User: The target is a DUF6966 domain-containing protein from Micromonospora. Its largely helical site mixes tryptophans with aspartates and arginines, so a binder has to cover aromatic surface while accommodating charges of both signs. I have a nanobody to start from.

Target sequence: MADAADPLFDHRLRELASALEELAHLLLNNGAQDWSTWVERILSDLKRYDAGTLDRLLGAYRGMGSFNDLVVGSWSPGPTPTGVREANDRLAALRERCYTLASYLRGELRRP

Starting nanobody: EVQLVESGGGLVQAGGSLRLSCVASGITSDLYFMAWYRQPPGNERDWVATILGEYTHYADSVKGRFTVSRDNAKNTLYLQMNSLEPEDTATYYCWDNDNDIWGQGTLVTVSS

Folding the sequences together gives this model.
């Protein structure tokens, strides 16, 4: 079991928290308030070292219709504005980064 | 411990309607992030609908025909299925993201 004193684990945990904060702001600023609220719940749980937080976050990447399929501005018909494309590019990047960090951290917690 | 129990399945003629229920029991979250999946006979489990807070999202094959909703007072998730087609025949499962649990399923058979 990794502990809070492990410098690499702690660094990755802070990186994940930072990515989640940016993700919550991006989602809120682009009309995805319910997703932003959920991300903030995950972030709060992560900061409290709540058991199972990484599993809850990674569960959102399960299959189609999940966090993987989320795009912002999809509820707005018409041509895709440039700002919406940029927001979705950043969303994809943050989503991938959160997945990678969460997967790493969960793997470290499961080590014998 | 949270448990999910689906009900409301049965045999229905094409064009008909059914309402599925998923009752959550035990120590529960507020059912903030829930989904419906279905498994057609001999096939893999497919995503049907997601509810997250007030956000809803549907598979293309059911959009406009199915509606997911939640009643937190009853700890119950619903799937209203209208204009049913034979290809909707499947075992329907509810899933709770935050607890990573599935119900046992309820069978829906749509006859032509």
């Amino acid at each position: 079991m990794a502990d809070a004193a492990d410098p690499l684990f702690d660094h990755r945990l802070r990186e994940l928290a930072s990515a989640l904060e940016e993700l919550a702001h991006l989602l809120l600023n682009n009309g995805a308030q319910d997703w932003s609220t959920w991300v903030e719940r995950i972030l709060s749980d992560l900061k409290r070292y709540d058991a199972g937080t990484l599993d809850r976050l990674l569960g959102a990447y399960r299959g189609m219709g999940s966090f993987n399929d989320l795009v912002v501005g999809s509820w707005s018909p018409g041509p895709t504005p440039t700002g919406v494309r940029e927001a979705n590019d950043r969303l994809a990047a943050l989503r991938e980064r959160c997945y990678t960090l969460a997967s790493y951290l969960r793997g470290e917690l499961r080590r014998p | 411990e949270v448990q999910l129990v689906e009900s409301g399945g049965g045999l229905v003629q094409a064009g008909g309607s059914l309402r599925l229920s998923c009752v959550a029991s035990g120590i529960t979250s507020d059912l903030y992030f829930m989904a419906w999946y279905r498994q057609p006979p001999g096939n893999e489990r497919d995503w049907v609908a997601t509810i997250l807070g007030e956000y809803t999202h549907y598979a293309d094959s059911v959009k406009g025909r199915f509606t997911v909703s939640r009643d937190n007072a009853k700890n119950t998730l619903y799937l209203q299925m209208n204009s049913l087609e034979p290809e909707d025949t499947a075992t329907y499962y509810c899933w709770d993201n935050d607890n990573d649990i599935w119900g046992q399923g309820t069978l829906v058979t749509v006859s032509s």

How does it sit on the site?

Advisor: Every structure and binding effect here is a computed prediction, not a measurement. Numbering is sequential along each chain, with no antibody scheme. The nanobody's CDR1 and CDR2 gather around target Asp34, Trp35 and Trp38, its CDR3 reaches target Arg56 through Arg62, and framework Trp47 rests on target Met64 and Gly65. Each variant is compared with the baseline, the best design so far.

User: Would you expect Y32L/G53Y to help this binder engage the target?

Advisor: No, predicted engagement is about the same, so the baseline stays. In CDR1, Tyr32 hydrogen-bonds to the target's Asp34 backbone and lies against Thr37, Trp38 and Arg41, whereas leucine only grazes Arg41. In CDR2, Tyr53 covers target Asp34, Thr37 and Trp38, where glycine offers almost nothing. The new ring may compensate for the lost one.

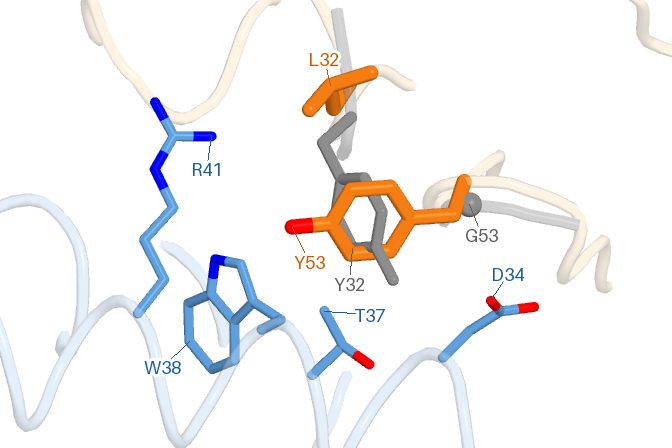
Y32L/G53Y beside target Asp34, Thr37, Trp38 and Arg41, with old side chains gray, new ones orange and target residues blue. Here and below, any dashes link polar atoms that lie close in one sampled model; the description keeps to bonds found in a majority of the models.

User: Is D30L/G53H likely to hurt the interaction?

Advisor: Yes, it likely hurts, and is set aside. Leucine cannot reproduce the salt bridge from CDR1's Asp30 to target Arg41. His53 gains a hydrogen bond to target Asp34, and binder Asp98 takes up Arg41, but these apparently fall short of compensating.

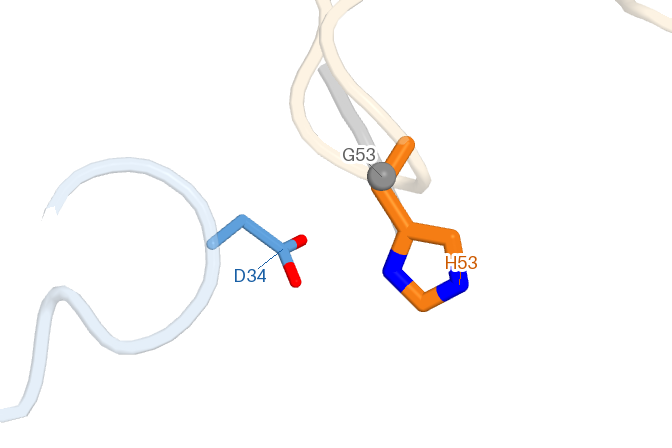
G53H beside target Asp34.

User: What happens to affinity with E54G/N97L/D98F?

Advisor: Predicted affinity falls sharply, and no reliable pose emerges. In the baseline's CDR3, Asn97 hydrogen-bonds to the backbone of target Arg56 and Ala60, and Asp98 to target Trp38. Leucine and phenylalanine side chains cannot make those bonds. Glycine may also loosen CDR2, where Glu54's backbone holds target Asp34.

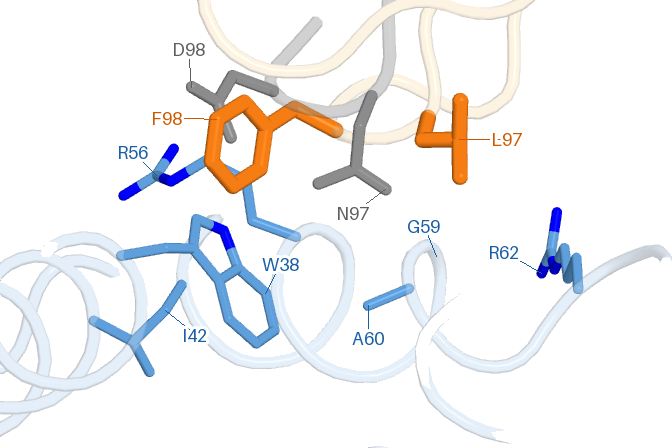
N97L/D98F near target Trp38, Arg56 and Ala60.

User: Should L52Y/E54R/D100W help engagement?

Advisor: No, it should hinder engagement severely, leaving the pose uncertain. Tryptophan removes the salt bridge from CDR3's Asp100 to target Arg62. In CDR2, tyrosine may crowd Leu52's place against target Asp34, Trp35 and Trp38, while Arg54 reverses a charge. Their effects cannot be separated.

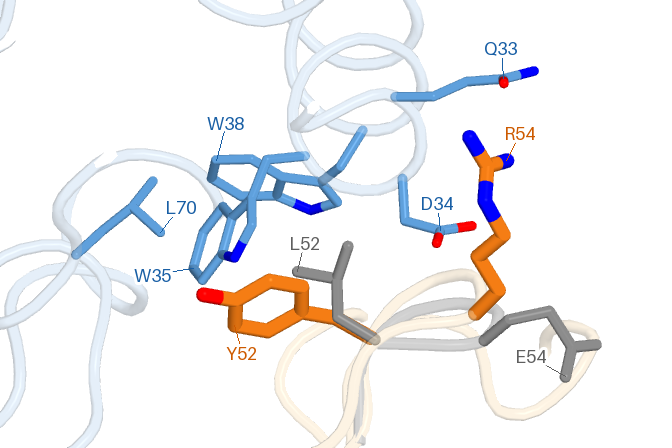
L52Y/E54R overlaid on the baseline pose, near target Asp34, Trp35 and Trp38.

User: Could you tell me whether F33L/Y55S is likely to hurt?

Advisor: No, the predicted interaction stays about the same, and the baseline is kept. In CDR1, Leu33 touches target Trp35 and Trp38 but loses Phe33's reach to Ala60. In CDR2, Ser55 gives up tyrosine's packing on target Trp35 and adds a side-chain hydrogen bond to Asp34. Binder Asp30 also loses its salt bridge, so gains and losses may cancel.

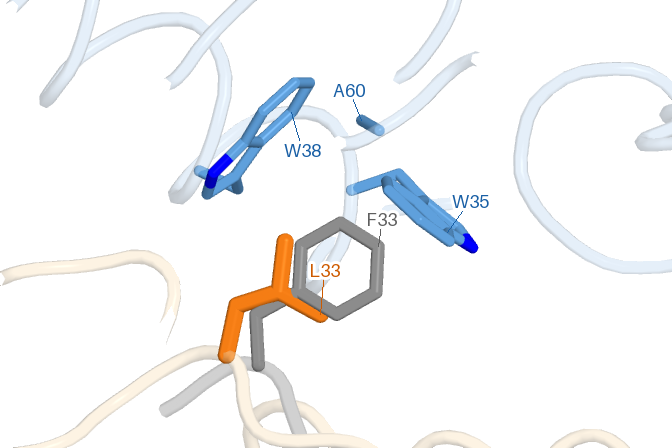
F33L beside target Trp35, Trp38 and Ala60.

User: How does affinity respond to Y32L/W95I?

Advisor: It is predicted to drop steeply, with no dependable pose. Binder Tyr32's ring and hydroxyl are gone, this time without Tyr53 to stand in. Isoleucine also replaces the broad ring that CDR3's Trp95 lays against target Gly59 and Arg62. Losing aromatic cover at both ends of the site may be too much.

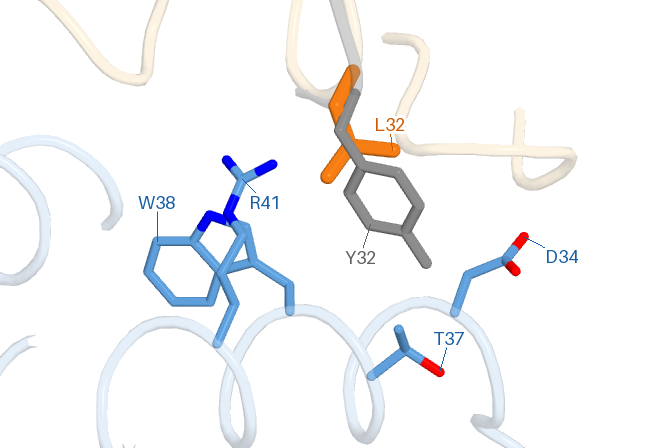
Y32L beside target Asp34, Thr37, Trp38 and Arg41.

User: Would you expect L52I/D98Y to help?

Advisor: Yes, it should help greatly, and it becomes the baseline. Binder Ile52 touches target Asp34, Trp35 and Trp38, just as leucine does. Binder Tyr98 lies against target Arg56 and hydrogen-bonds to it through the backbone, while Asn97 takes over Asp98's bond to target Trp38 and releases Ala60. An aromatic ring suits arginine's flat, charged group, which may explain the gain, though neither replacement is tested alone.

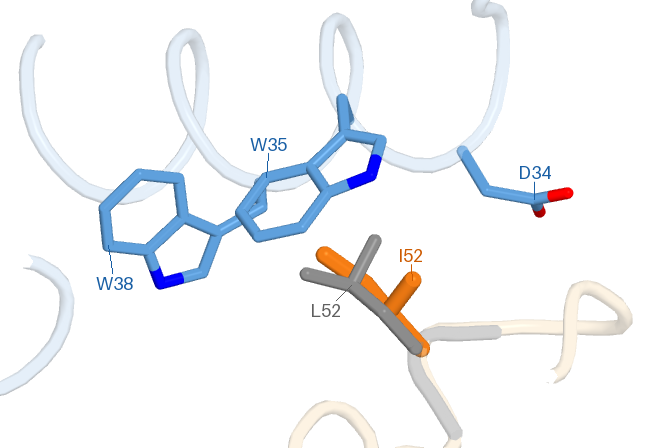
L52I beside target Asp34, Trp35 and Trp38.

User: Is E54S/D100Q likely to weaken the interaction?

Advisor: No, it should actually help, and both replacements are carried forward. Binder Ser54 keeps the backbone bond to target Asp34 and adds one from its hydroxyl. Binder Gln100 gives up the salt bridge with target Arg62 and settles against target Asp55. Each replacement removes a negative charge near a target aspartate, so reduced repulsion is a plausible reason.

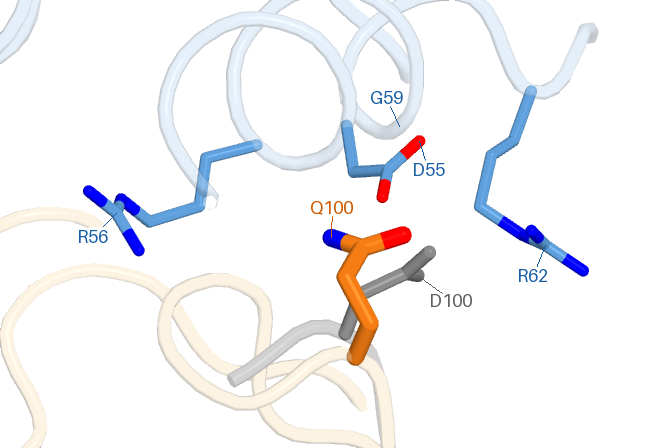
D100Q near target Asp55, Arg56 and Arg62.

User: What does Y32L/F33T/S54N do to affinity?

Advisor: Predicted affinity falls a long way, and the model finds no convincing pose. Binder Tyr32 and Phe33 together cover target Trp35, Thr37, Trp38 and Ala60, a surface that smaller side chains probably cannot fill. Asparagine may also fit target Asp34 less neatly than Ser54 does.

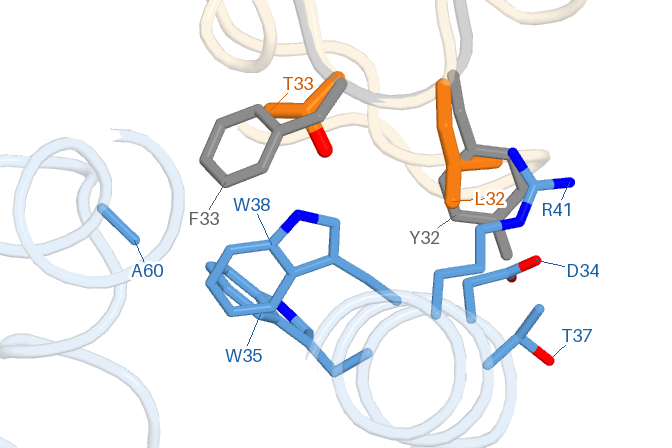
Y32L/F33T overlaid on the baseline pose, near target Trp35, Thr37, Trp38 and Ala60.

User: Should F33Y/Y55S/H57T improve engagement?

Advisor: Yes, it is predicted to help, and this is the new baseline. Binder Tyr33 preserves the ring's contacts with target Trp35, Trp38 and Ala60, and Ser55 again offers its hydroxyl to target Asp34. CDR2's Thr57 only brushes target Gly65, which histidine rests on. Since Y55S with Leu33 makes little difference, serine may pay off when position 33 stays aromatic, but the credit cannot be divided.

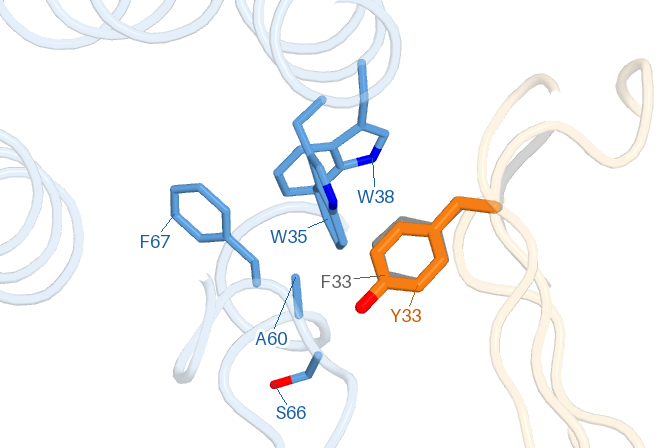
F33Y beside target Trp35, Trp38 and Ala60.

User: Would I52G/S55D/N97T hurt the interaction?

Advisor: Yes, it likely hurts badly, and no trustworthy pose remains. Glycine removes binder Ile52's packing against the target tryptophans, and binder Asp55 puts a negative charge where serine bonds to target Asp34. Threonine may be too short to link target Trp38 and the Arg56 backbone as Asn97 does.

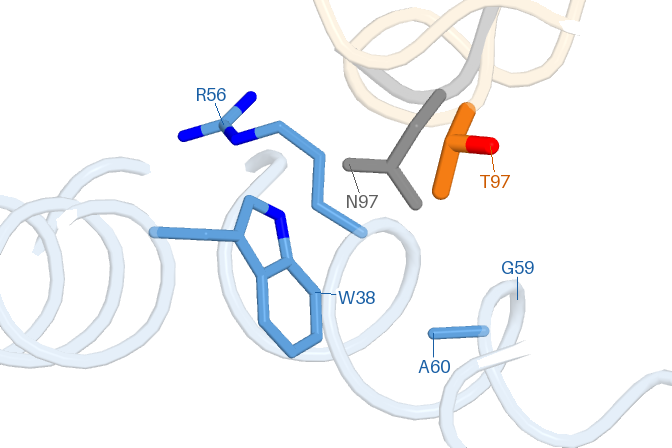
N97T overlaid on the baseline pose, near target Trp38 and Arg56.

User: What happens to affinity with G53R/Q100H?

Advisor: The prediction is a large fall, without a settled pose. Binder Gly53 scarcely meets target Asp34, and Gln100 lies against target Asp55 and Arg56. Arginine could in principle pair with Asp34, and histidine is still polar, so these contacts do not explain the result.

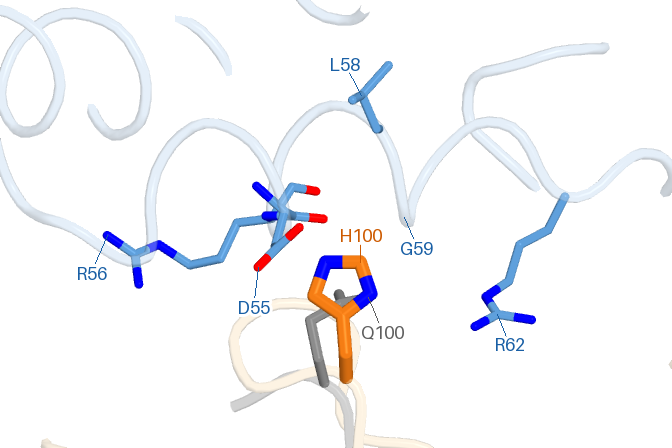
Q100H overlaid on the baseline pose, near target Asp55 and Arg56.

User: Would you expect Y33F/G53L to help engagement?

Advisor: No, it should hinder it considerably. Binder Phe33 keeps tyrosine's packing partners. Leu53 moves against target Asp34 and Thr37, while binder Tyr32 loses its hydrogen bonds to Asp34 and its contact with Thr37. Leucine may be displacing Tyr32, although the missing hydroxyl at 33 could also matter.

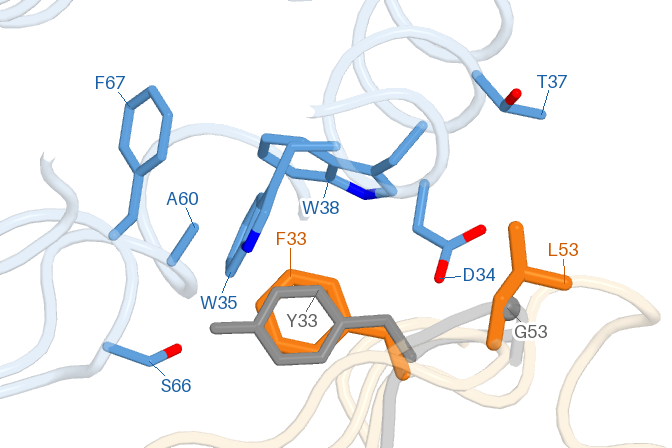
Y33F/G53L near target Asp34, Trp35, Thr37 and Trp38.

User: Is Y33L/Q100D likely to hurt?

Advisor: Yes, the predicted interaction is weaker. Binder Leu33 again fails to reach target Ala60. Binder Asp100 restores the salt bridge with target Arg62 but sits close to the like charge of target Asp55, which may offset it. Binder Thr50 also loses its bond to the target's Gly65 backbone.

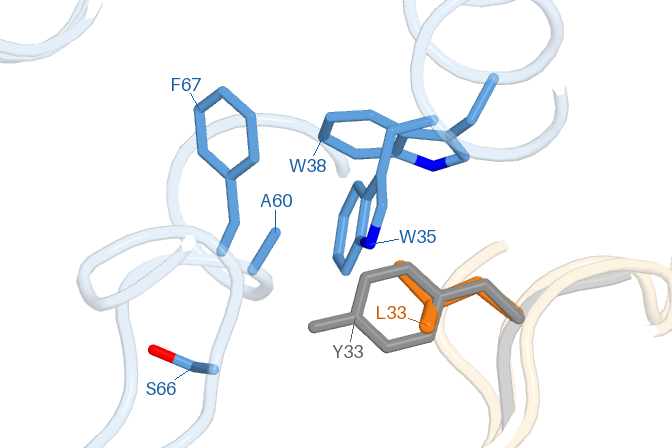
Y33L beside target Trp35, Trp38 and Ala60.

User: How does Y33R/I52S/Y98L affect affinity?

Advisor: Predicted affinity falls heavily, and the nanobody docks differently. Its Arg33 leaves the tryptophans to pair with target Asp10, Ser52 makes no lasting contact, and Leu98 leaves target Arg56 for a patch around Leu13 and Leu46. Stripping out the aromatic and branched side chains probably undoes the original fit.

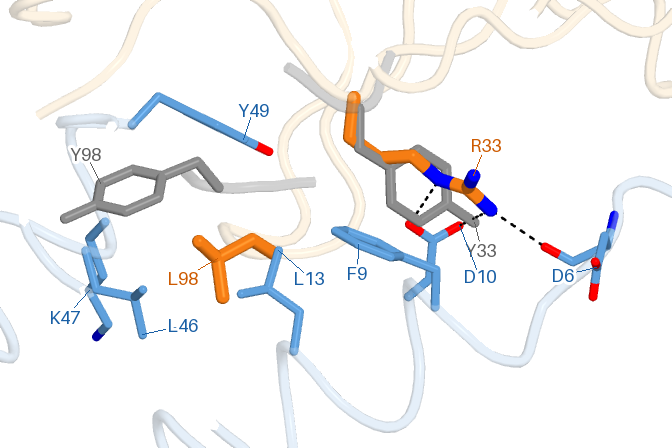
Y33R/Y98L near target Asp10, Leu13 and Leu46, with the baseline binder overlaid on the variant's pose.

User: Should D30Q/N97V help the binder engage?

Advisor: No, it should be a major hindrance, with no credible pose. Glutamine lacks the charge that binder Asp30 pairs with target Arg41. Valine has no amide to replace binder Asn97's bonds to target Trp38 and the Arg56 backbone. Either loss could contribute.

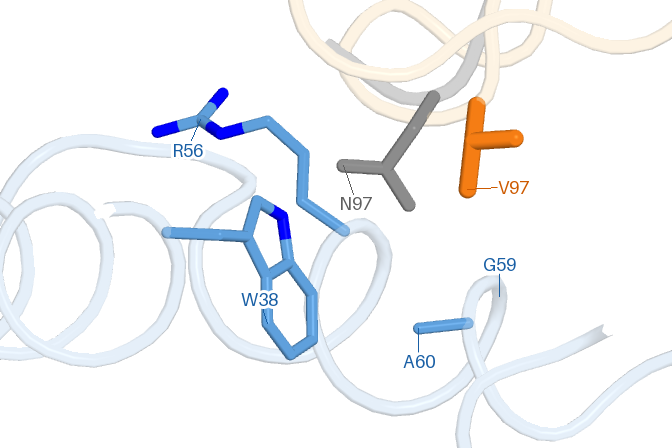
N97V near target Trp38 and Arg56.

User: Could Y33Q/N97S/Q100D hurt the interaction?

Advisor: Yes, it likely does great harm, and the pose is unresolved. Glutamine removes binder Tyr33's ring from the target tryptophans, serine probably cannot match Asn97's reach, and binder Asp100 would return a negative charge near target Asp55.

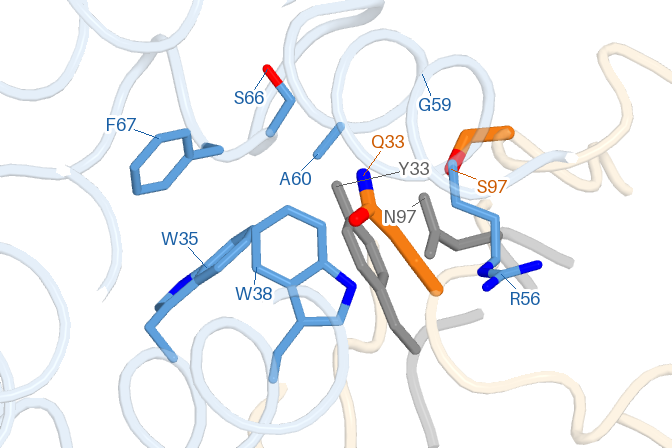
Y33Q/N97S near target Trp35, Trp38, Arg56 and Ala60.

User: Which design comes out best overall?

Advisor: The one carrying F33Y/L52I/E54S/Y55S/H57T/D98Y/D100Q. It has a confidently modelled interface and is predicted to bind far better than the start.

Final nanobody: EVQLVESGGGLVQAGGSLRLSCVASGITSDLYYMAWYRQPPGNERDWVATIIGSSTTYADSVKGRFTVSRDNAKNTLYLQMNSLEPEDTATYYCWDNYNQIWGQGTLVTVSS

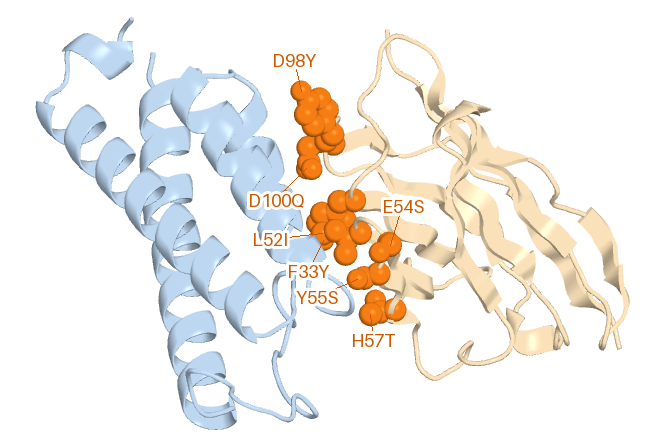
The whole final complex, with the target pale blue, the binder pale orange and side chains that differ from the start as orange spheres.

User: What does this target want from a binder?

Advisor: The predictions favor aromatic rings at binder positions 32 and 33 and a branched hydrophobic residue at 52, covering target Trp35 and Trp38. Target Asp34 suits small hydroxyl donors at binder 54 and 55, and target Arg41 suits an aspartate at 30.

In CDR3, they favor Trp95 against target Gly59 and Arg62, Asn97 linking target Trp38 to the Arg56 backbone, Tyr98 against Arg56, and neutral Gln100 beside target Asp55. Binder Trp47 and Thr50 hold the target loop around Gly65.

They argue against acids near target Asp34 or Asp55, against removing the aromatic cover, and against replacing binder Asn97. Glycine is the safest choice at binder 53, where a larger residue is tolerated only as tyrosine paired with Leu32. Because the replacements all come in groups, these preferences are inferences from combinations.